The target is a DUF4296 domain-containing protein from Flavobacterium. The site is a largely helical surface where hydrophobic side chains lie among charged ones, and the binder is a nanobody.

Target sequence: MKKGILLIAVLFVSWSCKKELVSKPEGLIDSEKMMAIMYDLSLLDALKYETISLKDSIKIDPSGYVFKKYQIDSLQFAQSNSYYAANYIVYKEMHDAVIKRLEDKKQVVDSLSRGN

Starting nanobody: QVQLQESGGGLVQAGGSLRLSCAASGSIDMSGLAGWYRQAPGKEREFVAGILGDLILGYADSVKGRFTISRDNAKNTVYLQMNSLKPEDTAVYYCAVDAPGFSFSSRSPLGGFDYWGQGTQVTVSS

Residues are numbered sequentially along each chain, not by an antibody scheme. All structures and effects on binding are computed predictions, not measurements. Each design adds mutations to the parent, meaning the best design so far.

Is the S31L+F102N design predicted to bind less or more avidly than the parent? About equally, so the parent stays. Binder Leu31 keeps the backbone hydrogen bond that serine makes to target Lys69. In CDR3, Phe102 lies against target Met35, Ala36, Tyr39, Ala97, Val98 and Arg101, a patch that the small, polar asparagine leaves. New contacts may compensate: binder Asp98 hydrogen-bonds to target Tyr39, and binder Pro100 meets target Ala36.

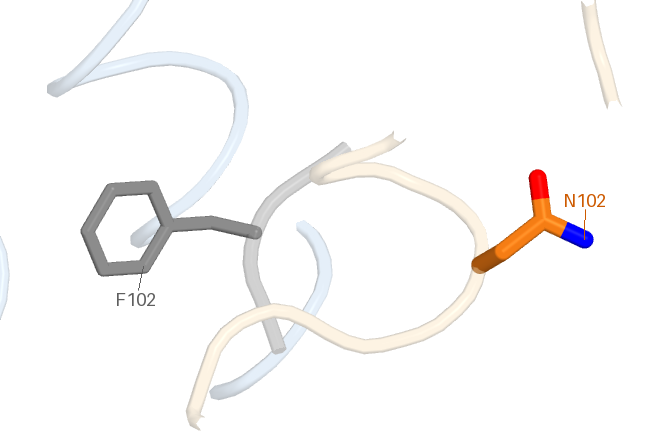
F102N, with the old binder laid onto the new pose and no target residue near enough to draw; close-ups show old side chains in gray, new ones in orange and target residues in blue. These views use one predicted model apiece and draw its polar contacts as dashes; some don't hold up in repeat predictions, and the text doesn't count them.

Can L33V+S103E+F104I+G112R be regarded as beneficial for engaging the target? No, it is predicted to be highly detrimental, with no reliable pose. In the parent, Leu33 touches target Leu43 and Lys105, and Phe104 touches target Met35 and Ala97; smaller replacements may fall short. The new glutamate could face a like charge at target Glu32, and the arginine another at target Lys105. No single mutation can be blamed.

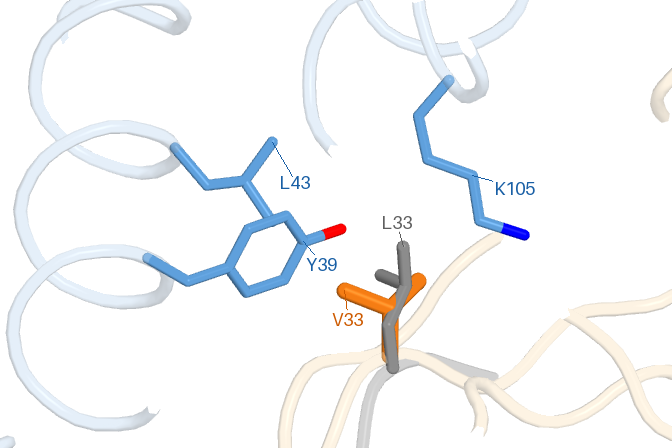
L33V with target Tyr39, Leu43 and Lys105.

True or false: L57M+A99Q+F102T+G112K would cost the binder some binding. True, the predicted loss is large, and the complex cannot be placed with confidence. The design alters binder Leu57, which rests against target Leu47 and Leu112, and Ala99, which grazes target Arg101. It also removes the Phe102 ring and puts lysine where the binder's backbone bonds to target Lys105. Charge repulsion is plausible, though untested alone.

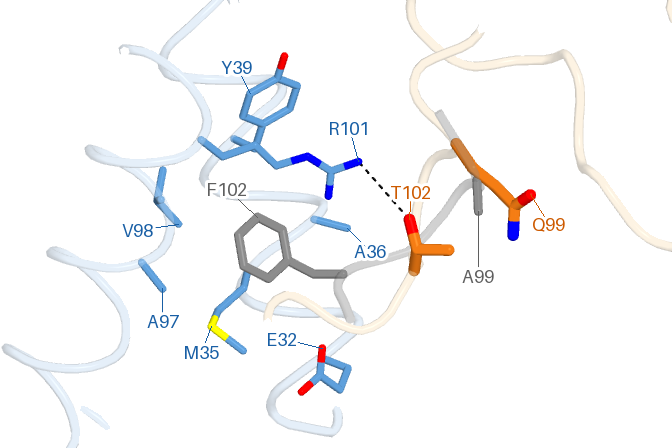
F102T and A99Q with target Glu32, Met35, Ala36, Tyr39, Ala97, Val98 and Arg101.

Should M30S+A99D make the binder less or more avid? More avid, by prediction, and this design becomes the parent. Binder position 30 has no lasting target contact before or after. In CDR3, Asp99, Pro100 and Gly101 now make backbone hydrogen bonds to target Arg101, while in CDR2 Asp54 adds a bond to target Tyr65. An acid suits the neighbourhood of an arginine, but no salt bridge from Asp99 appears, and the two mutations share the credit.

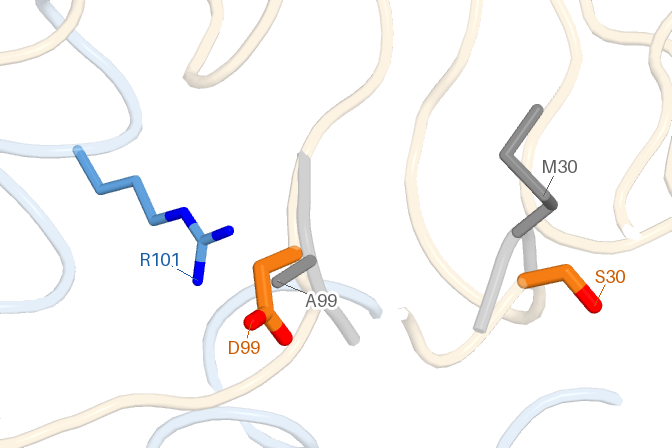
A99D and M30S with target Arg101.

Does L57F+D114N count as beneficial? No, predicted binding falls sharply and no dependable pose emerges. A rigid phenylalanine may fit poorly where binder Leu57 meets the target's leucines. Asparagine at binder position 114 keeps aspartate's shape but lacks the charge that forms a salt bridge with target Arg101. Either change could be responsible.

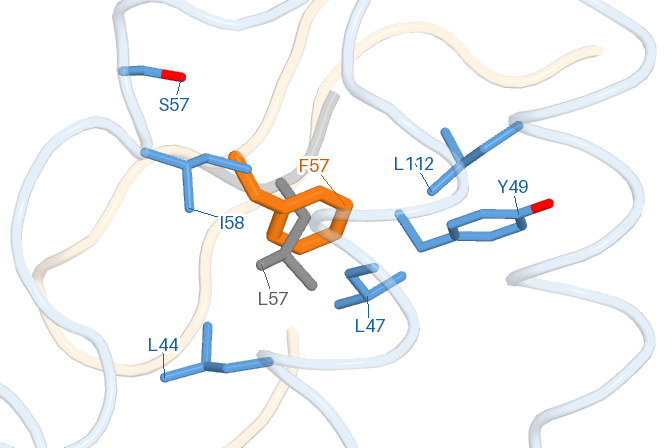
L57F with target Leu44, Leu47, Tyr49, Ser57, Ile58 and Leu112.

True or false: L55Q would weaken binding. True, and greatly so in the prediction, which no longer settles on a pose. Binder Leu55, in CDR2, nestles among target Leu44, Tyr49, Ile60 and Tyr65. Those greasy surroundings probably repay little of the cost of taking a polar amide out of water. With only one mutation, the loss can be traced to this position.

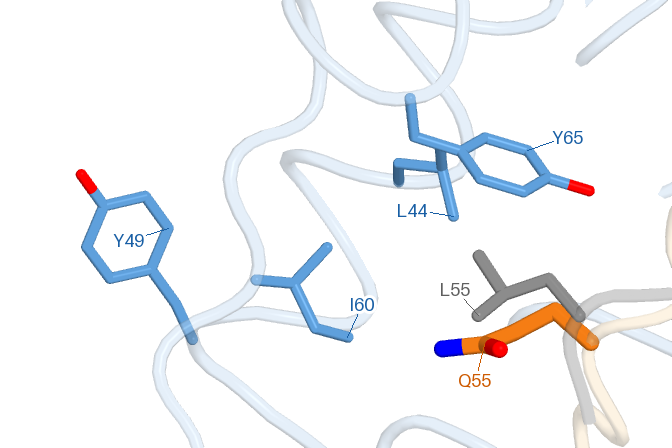
L55Q with target Leu44, Tyr49, Ile60 and Tyr65.

Is the F113W design expected to bind less or more avidly? More avidly, and it becomes the parent. In CDR3, Phe113 touches target Lys105 and Val108, whereas tryptophan keeps only Lys105; binder Pro100 also loses its bond to target Arg101. A broad indole can lie well along a lysine side chain, but the contacts themselves do not explain the gain.

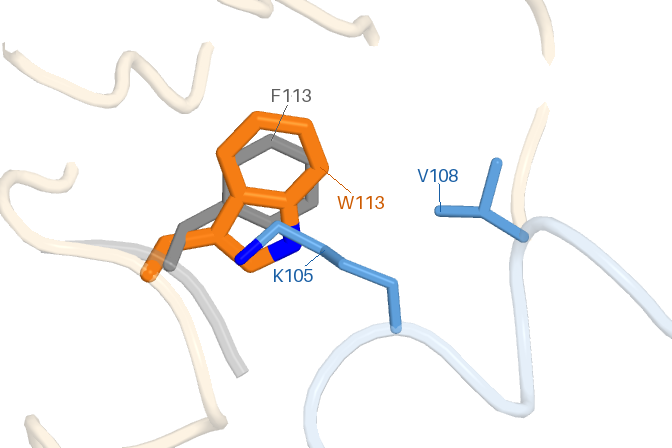
F113W with target Lys105 and Val108.

Can G32W be considered helpful for engaging the target? No, it is predicted to be very harmful, leaving no credible pose. Binder Gly32, in CDR1, only brushes target Lys69, next to the backbone bond from binder Ser31. There may be no room for tryptophan, or the loop may need a backbone shape that glycine adopts most easily.

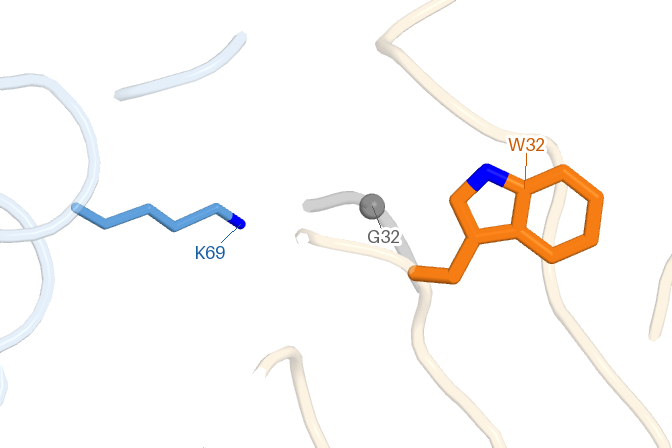
G32W with target Lys69.

True or false: S103D would sacrifice some binding. False; predicted binding is retained without improving, and the parent stays. Serine and aspartate alike make only glancing contact with target Glu32. This CDR3 position is probably exposed enough for the two acids to avoid each other.

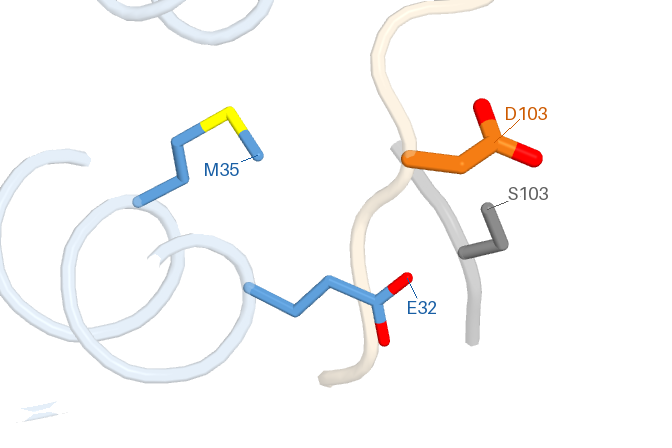
S103D with target Glu32 and Met35.

Would G112L leave the binder less or more avid? About equally avid in the model, so it is not carried forward. The binder's new leucine preserves the backbone hydrogen bond to target Lys105 and adds contact with target Asp104, an acid that offers a hydrophobic side chain little reward. Since leucine fits, bulk alone seems unlikely to explain the earlier losses involving arginine and lysine here.

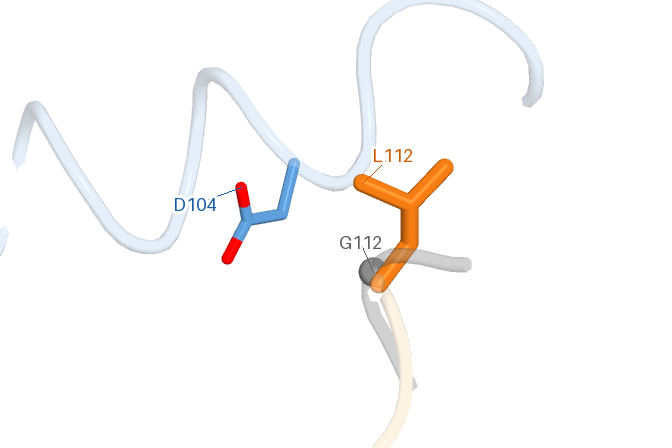
G112L with target Asp104.

Is L33D+L55D of benefit to the interaction? No, the predicted loss is severe, and the binder finds no convincing placement. Both mutations replace a contacting leucine with a short acid. At binder position 33, target Lys105 could offer a countercharge, but contact with target Leu43 would probably suffer. At position 55, the charge would enter the hydrophobic cluster that already disfavors glutamine.

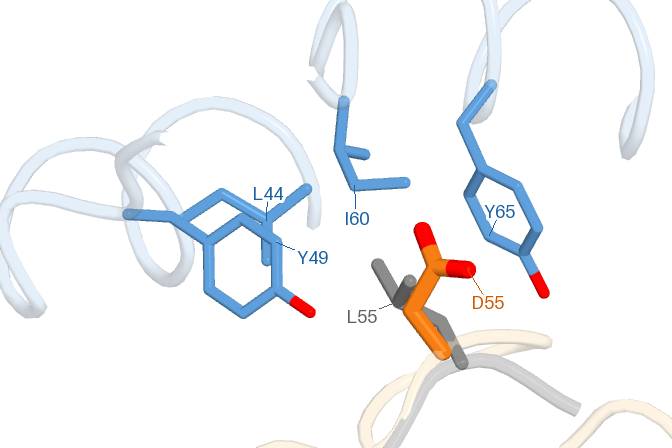
L55D, with the variant laid onto the earlier design's pose, beside target Leu44, Tyr49, Ile60 and Tyr65.

True or false: S31G+G53F+D54G+G58N would cost some binding. False; predicted binding is about unchanged, and the parent stays. The pose shifts. Where glycine only skims target Tyr65, binder Phe53 spreads across target Asp40, Leu44, Tyr65, Val66 and Lys69, and binder Asn58 bonds to the backbone of target Leu112. However, the glycines at binder positions 31 and 54 lose the hydrogen bonds to target Lys69 and Tyr65. Gains and losses seem to cancel.

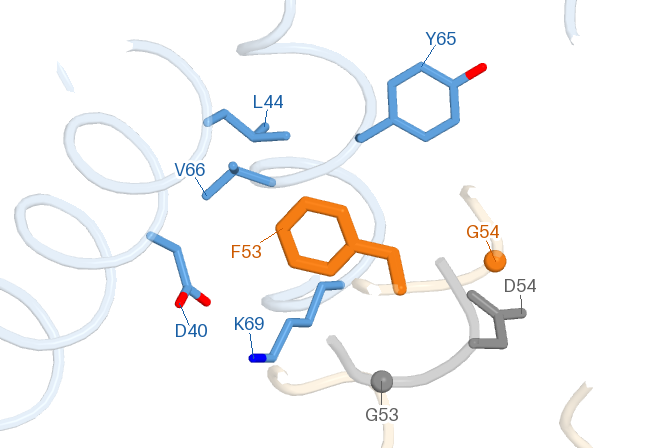
G53F and D54G with target Asp40, Leu44, Tyr65, Val66 and Lys69.

Is the S31L+I56T+D99G+F104I design predicted to bind less or more avidly? Less avidly, so it is set aside. In this parent's model, binder Phe104 covers the patch around target Tyr39 that Phe102 occupies in the starting design; isoleucine reaches only target Ala97. Binder Thr56 loses isoleucine's backbone bond to target Tyr49, Gly99 loses a light contact with target Arg101, and Leu31 keeps its hold on target Lys69. The lost aromatic packing is a plausible cause, though it is not isolated.

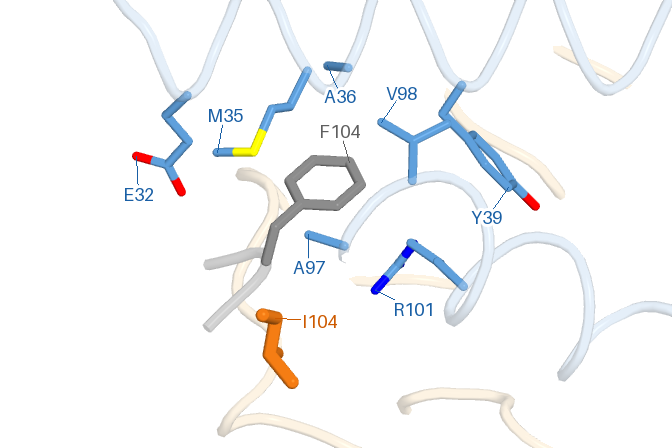
F104I with target Glu32, Met35, Ala36, Tyr39, Ala97, Val98 and Arg101.

Can G32N+L55I+G112S+W113Y be regarded as beneficial? No, it is strongly detrimental to predicted binding. Binder Ile55 still meets target Leu44 and Tyr65 but misses Tyr49 and Ile60, suggesting that shape matters as well as hydrophobicity. Binder Ser112 loses the backbone bond to target Lys105, and Tyr113 loses tryptophan's contact with that same lysine. Binder Asn32, like glycine, only grazes target Lys69. Several parts of the interface thus loosen together.

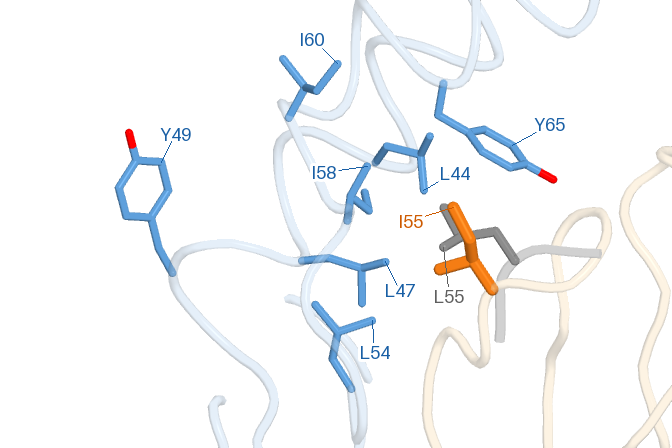
L55I with target Leu44, Leu47, Tyr49, Leu54, Ile58, Ile60 and Tyr65.

True or false: A34S+S103G+S106R+P109G would cost the binder some binding. False; it gains predicted binding and becomes the parent. Binder Ser34 and Gly109 make no sustained target contact, and Gly103, like serine, only skirts target Glu32. Binder Arg106 newly lies against target Arg101; arginines can stack, although their like charges are a liability. Elsewhere, binder Leu52, Leu57 and Trp113 gain contact with target Leu43, Leu112 and Val108, respectively, while binder Phe104 leaves target Met35. The glycines may let CDR3 settle differently, but no mutation can be credited alone.

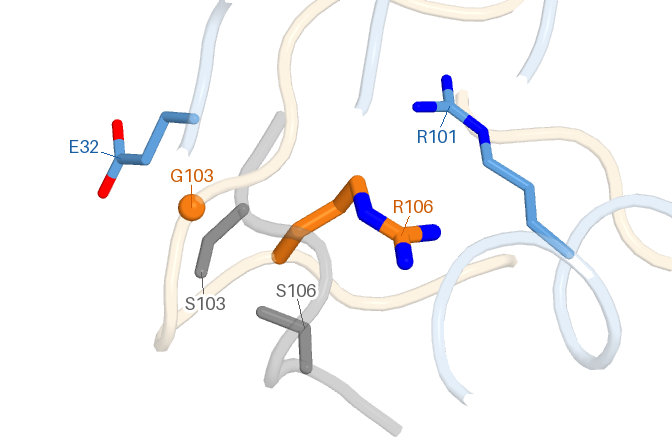
S106R and S103G with target Glu32 and Arg101.

The best design overall carries M30S+A34S+A99D+S103G+S106R+P109G+F113W. It is predicted to bind far better than the starting nanobody, with moderate confidence in the modelled interface.

Final sequence: QVQLQESGGGLVQAGGSLRLSCAASGSIDSSGLSGWYRQAPGKEREFVAGILGDLILGYADSVKGRFTISRDNAKNTVYLQMNSLKPEDTAVYYCAVDDPGFGFSRRSGLGGWDYWGQGTQVTVSS

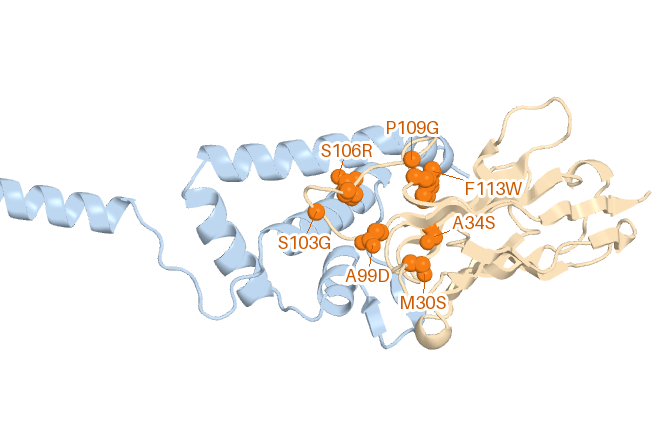
The final complex, with the target in pale blue, the binder in pale orange and side chains that differ from the start as orange spheres.

For this target, the predictions favor hydrophobic side chains along the helices, supported by backbone hydrogen bonds. The clearest preferences are for leucine at binder position 55, against target Leu44 and Tyr65, glycine over tryptophan at binder position 32, and tryptophan over phenylalanine at binder position 113, against target Lys105. The best design also keeps Leu33, Phe47, Leu52 and Leu57 on the surface formed by target Leu43, Leu44, Leu47, Val108 and Leu112. A CDR3 phenylalanine, at 102 or 104 depending on the model, covers the patch around target Tyr39, although one design loses Phe102 at no net predicted cost.

Near target Arg101 and Lys105, the predictions favor a CDR3 with acids and accessible backbone, as at binder Asp98, Asp99, Gly101 and Gly112. They argue against polar residues at binder position 55 and bulk at 32. Less certainly, since the mutations come in groups, they discourage positive charge at binder position 112 and replacing Leu33, Leu57, Phe104 or Asp114.